Biochemist: The target is a bacterial polymerase nucleotidyl transferase domain-containing protein.

Target sequence: MRKEEVLALLRSRWPELCALGVAELYLFGSLARGEARPRSDVDLLVAFATPPGFEGYWRVKEFLESLLGRPVDLVMKGALKPWAVSEVLGEAVRVA

Starting nanobody, numbered sequentially like the target: DVQLVESGGGLVQPGGSLRLSCAASGRTFSEYNMGWFRQAPGKEREFIGAILSSGDRTYYAVSEKGRFTISRDNSKNTLYLQMNSLRPEDTAVYYCAAEGGPSDNNPADRFDYWGQGTLVTVSS

The predicted pose of the binder on its target:
């Protein structure tokens, strides 16, 4: 699945992601760089409107995996390590 | 606070099964989302899966789906891990843990209360 296809699909379902509590969603990693292979996981960075409980996080992860048909590495934006921040933000593409 | 004690570890043959228990004491076990972790020698602690406080839903790390089942009995203040088709690479100390509450942390980093662990050795 190409970067543009992933973004279009996520954007088409943005209201449902918002209803699940998502405030910000970003594509990063190999897909954002245009380097993804057919079997690559999808790397997504998420921020919630309010800090989620365990269920809130996993509901979004399961929704995304079902929507995209492949594993999603869903990373909390607030949990990025300092050394990863510039790398991730430099390549990230905002979904909405 | 909740206090957690794991039990049921031991030596088991490859292909075997084992059921771990986690006894909770203190207030309000039924209010905690619970998780299982393991740590093999020389490796980082690994998330296995979690179960909601209600018992309604379970979530597993992808690598553990199909072999391990998490359940809980809130009337007995007990969390369980059923492990089937055990392999030598499952050898580890197994920990139960309770989630502290909503946070901006990734799922594996949300657990504030931990048991002492129970050793599982899978060897022929």
């Amino acid at each position: 699945m190409r970067k543009e296809e992933v973004l279009a699909l996520l954007r088409s379902r943005w209201p449902e992601l918002c209803a699940l509590g998502v405030a910000e969603l970003y594509l990063f990693g190999s897909l954002a760089r245009g380097e993804a292979r057919p079997r690559s996981d999808v790397d997504l960075l998420v921020a919630f409107a309010t800090p989620p409980g365990f269920e809130g996080y996993w509901r979004v992860k399961e929704f995304l995996e079902s929507l995209l048909g492949r594993p999603v590495d869903l990373v909390m934006k607030g949990a990025l390590k300092p050394w990863a921040v510039s790398e991730v933000l430099g390549e990230a593409v905002r979904v909405a | 606070d909740v206090q957690l004690v794991e039990s049921g570890g031991g030596l088991v043959q490859p292909g075997g099964s084992l059921r771990l228990s986690c006894a909770a004491s203190g207030r309000t076990f039924s209010e905690y989302n619970m998780g299982w972790f393991r740590q093999a020698p020389g490796k980082e602690r690994e998330f296995i899966g979690a179960i909601l406080s209600s018992g309604d839903r379970t979530y597993y790390a992808v690598s553990e789906k199909g072999r391990f089942t998490i359940s809980r009995d809130n009337s007995k203040n007990t969390l369980y891990l059923q492990m089937n088709s055990l392999r030598p690479e499952d050898t580890a100390v197994y920990y139960c843990a309770a989630e502290g509450g909503p946070s901006d942390n990734n799922p594996a980093d949300r657990f504030d209360y931990w048991g002492q662990g129970t050793l599982v050795t899978v060897s022929s």

Structural biologist: Every structure and binding effect here is a computed prediction, not a measurement.

Biochemist: Would you expect Tyr59 to Trp with Ser103 to Leu to loosen the nanobody's hold?

Structural biologist: Yes, the predicted hold loosens greatly. Tyr59 in CDR2 lies against target Phe54, Trp58 and Glu62, while Ser103 in CDR3 shares a backbone hydrogen bond with target Pro52. Either larger side chain might crowd the interface, but the variant has no reliable pose.

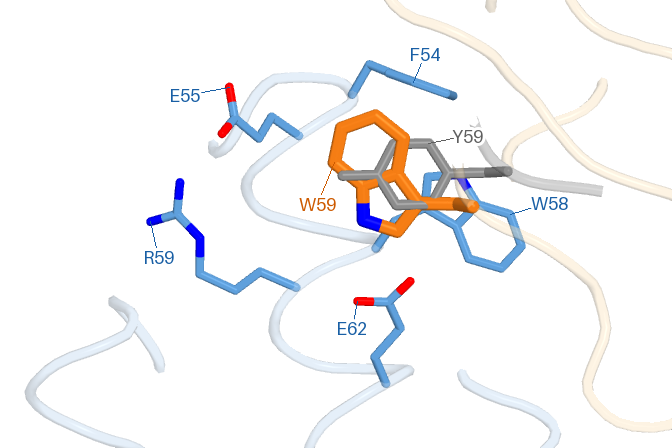
Tyr59 to Trp (old side chain gray, new orange), with target Phe54, Trp58 and Glu62 (blue). Throughout, dashed lines are the polar contacts of just the one model drawn; the discussion ignores those that don't recur across predictions.

Biochemist: How does Pro107 to Gly affect affinity?

Structural biologist: Predicted affinity falls sharply. Pro107 in CDR3 rests on the target's helical Phe54 and Tyr57. The new arrangement is uncertain, but glycine probably gives up that nonpolar contact.

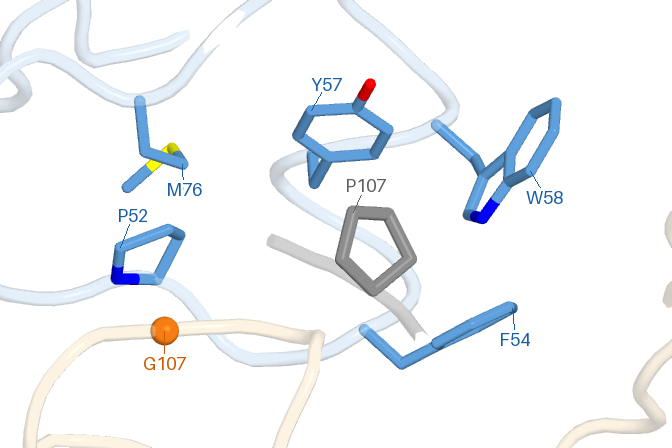
Pro107 to Gly, overlaid on the earlier pose beside target Phe54 and Tyr57.

Biochemist: If the baseline acquires Asp104 to Glu and Asn105 to Gly, which way does binding move?

Structural biologist: Probably nowhere; the prediction stays about flat. Either acid meets target Pro51, and binder position 105 only grazes the target. Small contact gains elsewhere may offset losses, including binder Asn106's hydrogen bond to target Met76.

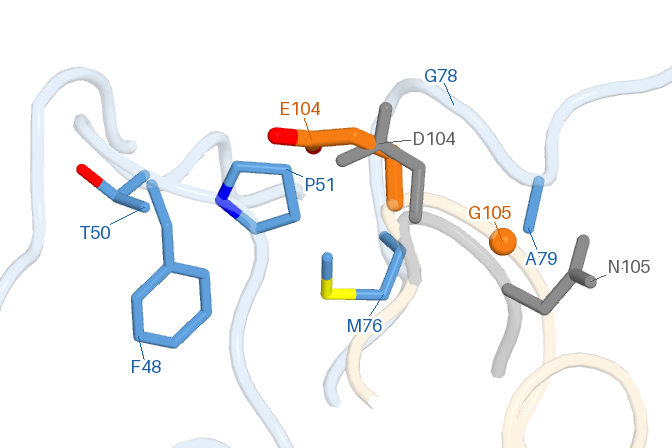
Asp104 to Glu and Asn105 to Gly, near target Pro51, Met76 and Ala79.

Biochemist: Is Ala50 to Arg with Leu52 to Tyr an upgrade or a downgrade?

Structural biologist: A large predicted downgrade. In CDR2, Ala50 sits against target Phe54 and Leu52 against target Glu55. Bulkier residues may not fit there, though no dependable pose shows which is responsible.

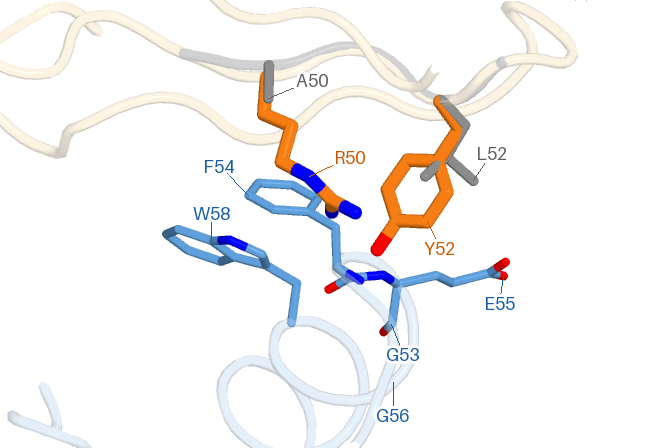
Ala50 to Arg and Leu52 to Tyr, overlaid on the earlier pose by target Phe54 and Glu55.

Biochemist: Should I expect Arg57 to Phe with Asn106 to Arg to boost binding?

Structural biologist: No, expect a decline. Binder Arg57 forms a salt bridge with target Glu62, and Asn106 hydrogen-bonds to target Met76's backbone. Phenylalanine cannot pair charges, which may contribute, but the variant's placement is unclear.

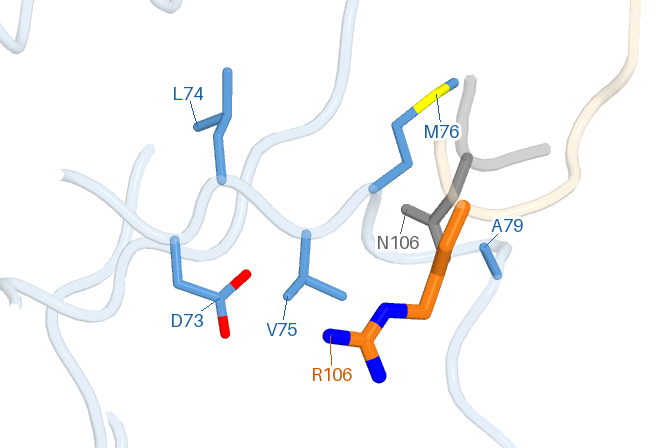
Asn106 to Arg, near target Met76 and Ala79.

Biochemist: Would Pro102 to Gly loosen the hold?

Structural biologist: Yes, it loosens in the prediction. Pro102 nestles against Pro51 and Gly53 in a target loop. Glycine offers less surface and more flexibility, a plausible cost, although its contacts are unresolved.

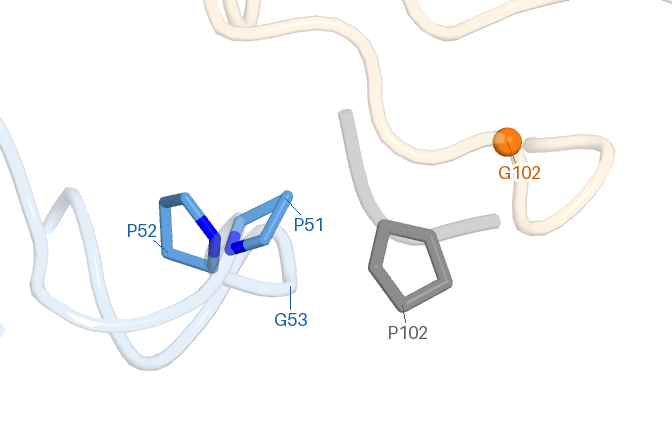
Pro102 to Gly, overlaid on the earlier pose beside target Pro51 and Gly53.

Biochemist: What do Asn105 to Gly and Pro107 to Val do to affinity?

Structural biologist: Computed affinity increases, and this variant becomes the baseline. Val107 keeps contact with target Phe54 but not Tyr57, while Gly105 stays peripheral. Binder Pro102 now reaches target Pro52, and binder Arg110 meets target Gly53 and Phe54, although Asn106 leaves target Met76. CDR3 may settle more favorably, but neither replacement alone can take the credit.

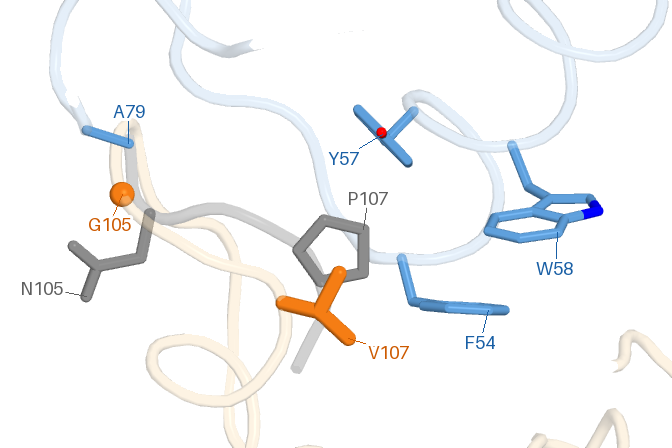
Asn105 to Gly and Pro107 to Val, with target Phe54, Tyr57 and Ala79.

Biochemist: Suppose this baseline acquires Pro102 to Glu. Where does binding go?

Structural biologist: Steeply downward, by prediction. Pro102 lies against target Pro51 and Pro52, whose rings offer a carboxylate no partner. That mismatch is an inference, since no trustworthy pose emerges.

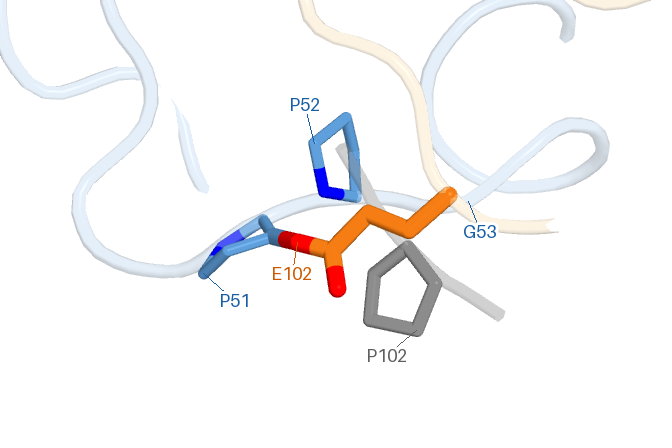
Pro102 to Glu, beside target Pro51 and Pro52.

Biochemist: Is Ser103 to Ile an upgrade or a downgrade?

Structural biologist: A severe modelled downgrade, leaving the binding geometry in doubt. Serine bonds to target Pro52 through its backbone, so a bulky, branched side chain may disturb the loop shape that this bond needs.

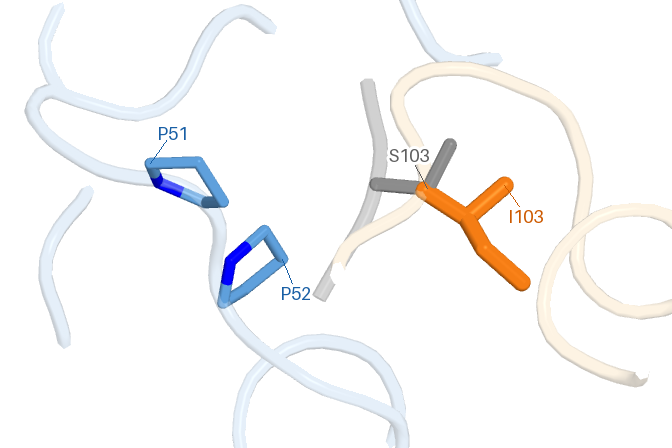
Ser103 to Ile, beside target Pro51 and Pro52.

Biochemist: Should Asp104 to His boost binding?

Structural biologist: No, a decline is predicted. Both residues lean on target Pro51, so the contacts don't explain it. Since glutamate is tolerated in an earlier pair, negative charge may matter.

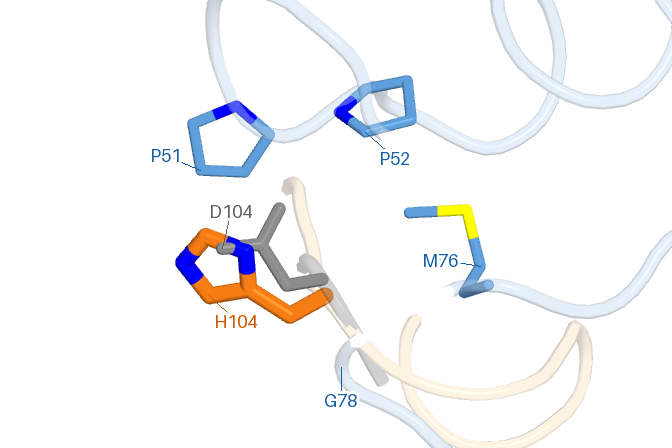
Asp104 to His, near target Pro51 and Gly78.

Biochemist: Would you expect Arg110 to Ser to loosen the hold?

Structural biologist: Yes, the modelled hold is much weaker. Arg110 in CDR3 hydrogen-bonds to target Pro52's backbone and covers target Gly53 and Phe54. Serine merely brushes Phe54, apparently too short to fill the space.

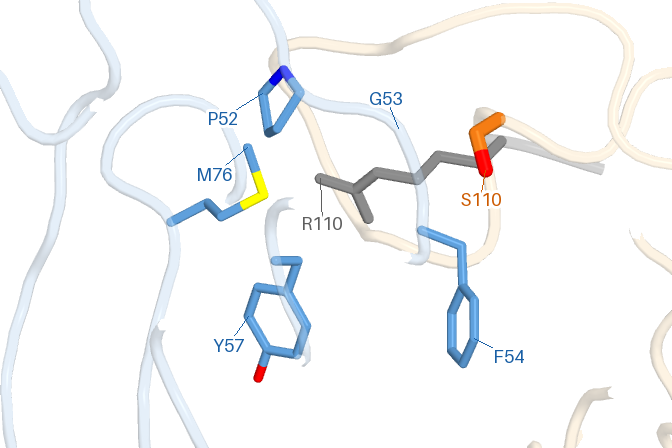
Arg110 to Ser, with target Pro52, Gly53 and Phe54.

Biochemist: How would you evaluate Gly105 to Tyr with Val107 to Lys?

Structural biologist: Predicted affinity drops steeply. Gly105 only skims target Met76 and Ala79, whereas Val107 presses on target Phe54. Charge beside that ring or tyrosine's bulk could be responsible; there is no credible pose to consult.

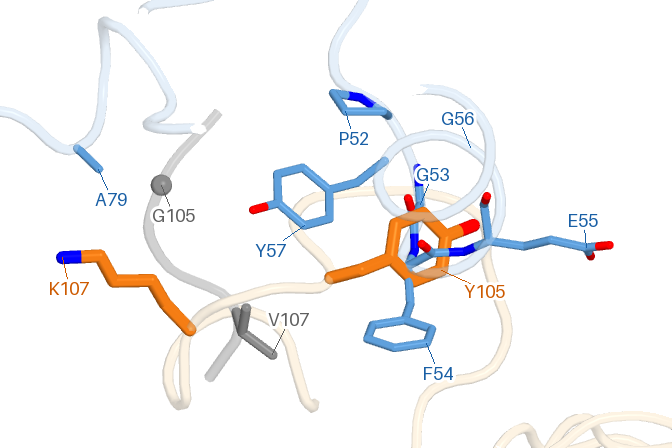
Gly105 to Tyr and Val107 to Lys, overlaid on the earlier pose near target Phe54 and Ala79.

Biochemist: With Ala50 to Asp and Pro102 to Trp, which way would binding move?

Structural biologist: Far downward in the prediction, with no settled placement. Aspartate would put charge where alanine meets target Phe54, and tryptophan may be too large for proline's spot against target Pro51 and Pro52. Either could hurt.

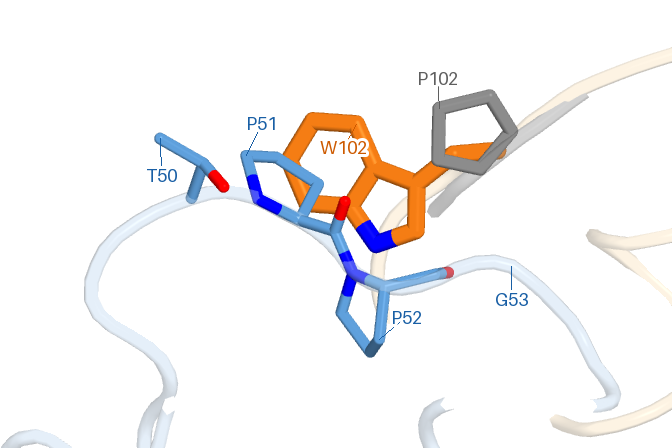
Pro102 to Trp, overlaid on the earlier pose beside target Pro51 and Pro52.

Biochemist: Is Asn106 to Val an upgrade or a downgrade?

Structural biologist: Neither; it is a predicted sideways move, so Asn106 stays. In this baseline both residues only graze target Ala79, which may explain why polarity matters little.

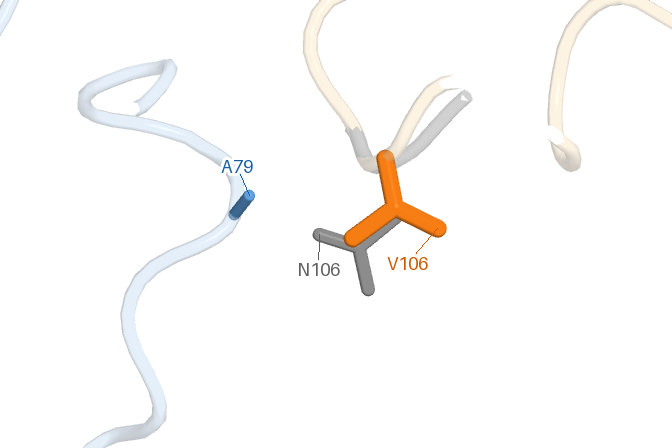
Asn106 to Val, near target Ala79.

Biochemist: Should I expect a boost from Leu52 to Ala with Val107 to Ile?

Structural biologist: Yes, a boost is predicted, and both enter the baseline. Ile107 extends from target Phe54 to Tyr57 and Trp58. Ala52 largely withdraws from target Glu55, perhaps making room for binder Asn33 and Tyr59, which now hydrogen-bond to it. Tyr59 also gives up its contact with target Glu62.

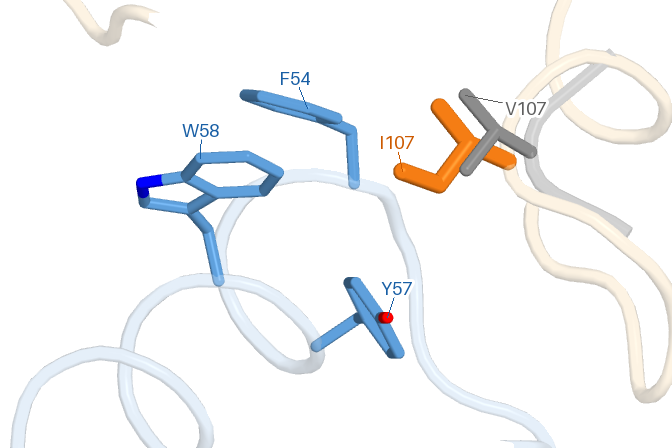
Val107 to Ile, with target Phe54, Tyr57 and Trp58.

Biochemist: Would Ile107 to Val, keeping Ala52, loosen the hold?

Structural biologist: Yes, the computed hold loosens greatly. Valine retains only Tyr57 among those target aromatics, and binder Asn33 loses its bond to target Glu55. This isolates isoleucine's value alongside Ala52: its extra carbon probably improves the fit against the rings.

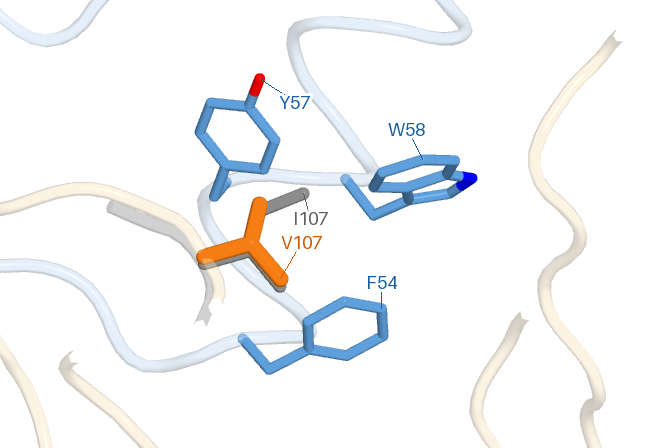
Ile107 to Val, with target Phe54, Tyr57 and Trp58.

Biochemist: What is the effect of Ala52 to Gln with Glu99 to Val?

Structural biologist: Expected affinity decreases sharply, and the pose is uncertain. Ala52 hardly reaches target Glu55, but Glu99 in CDR3 lies against target Phe54 and hydrogen-bonds to its backbone. Valine's side chain cannot make that bond, though glutamine may also interfere.

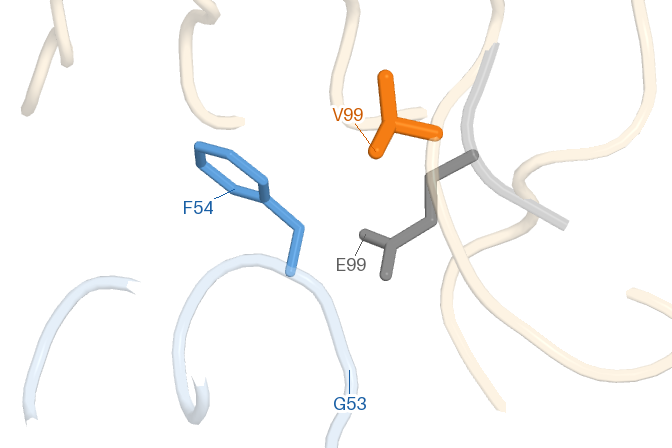
Glu99 to Val, overlaid on the earlier pose beside target Gly53 and Phe54.

Biochemist: If the baseline acquires Arg110 to Phe, where does binding move?

Structural biologist: Upward, by prediction, and the replacement is kept. Phenylalanine gives up the hydrogen bond to target Pro52 but spreads across target Pro52, Gly53, Phe54, Tyr57 and Met76, a largely nonpolar patch that probably suits a ring. Binder Asp104 trades target Pro51 for a backbone bond with target Gly78, and Asn106 settles onto target Ala79. Meanwhile, binder Pro102 leaves target Pro52, and Ile107 leaves target Trp58.

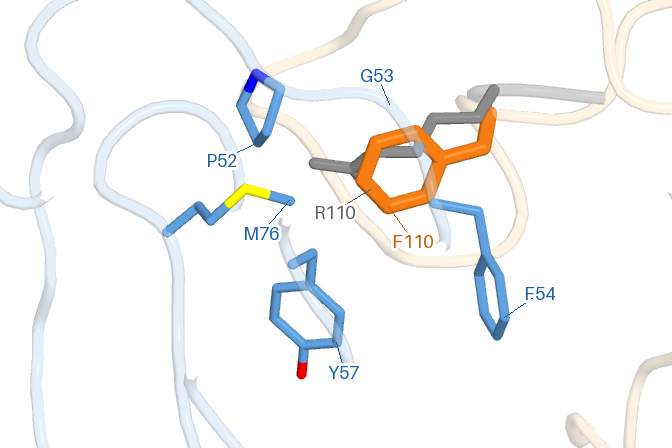
Arg110 to Phe, with target Pro52, Phe54, Tyr57 and Met76.

Biochemist: Which variant is best overall?

Structural biologist: The one combining Leu52 to Ala, Asn105 to Gly, Pro107 to Ile and Arg110 to Phe. It is predicted to bind far better than the start, through a confidently modelled interface.

Its sequence: DVQLVESGGGLVQPGGSLRLSCAASGRTFSEYNMGWFRQAPGKEREFIGAIASSGDRTYYAVSEKGRFTISRDNSKNTLYLQMNSLRPEDTAVYYCAAEGGPSDGNIADFFDYWGQGTLVTVSS

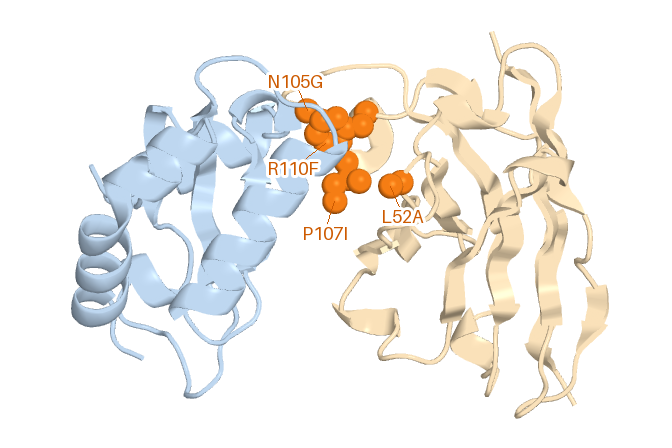
The final complex, with the target pale blue, the binder pale orange and side chains that differ from the start as orange spheres.

Biochemist: What does this target want from a binder?

Structural biologist: The predictions favor nonpolar cover around target Phe54, Tyr57 and Trp58. The binder supplies it with isoleucine at 107 and phenylalanine at 110, supported by Phe47, Ala50, Tyr59 and Phe111. Along the target's Pro51 loop, they favor keeping binder Pro102 and a small Ser103.

Polar contacts surround that core. Binder Glu99, Ser103 and Asp104 bond to the target's backbone, Asn33 and Tyr59 to its Glu55, and Arg57 pairs with its Glu62. Binder position 106 appears more tolerant.

In the binder, the predictions argue against glycine or glutamate at 102, isoleucine at 103, histidine at 104, glycine at 107 and serine at 110. Charge at 50 or 107 also looks unfavorable, though that evidence comes only from paired replacements.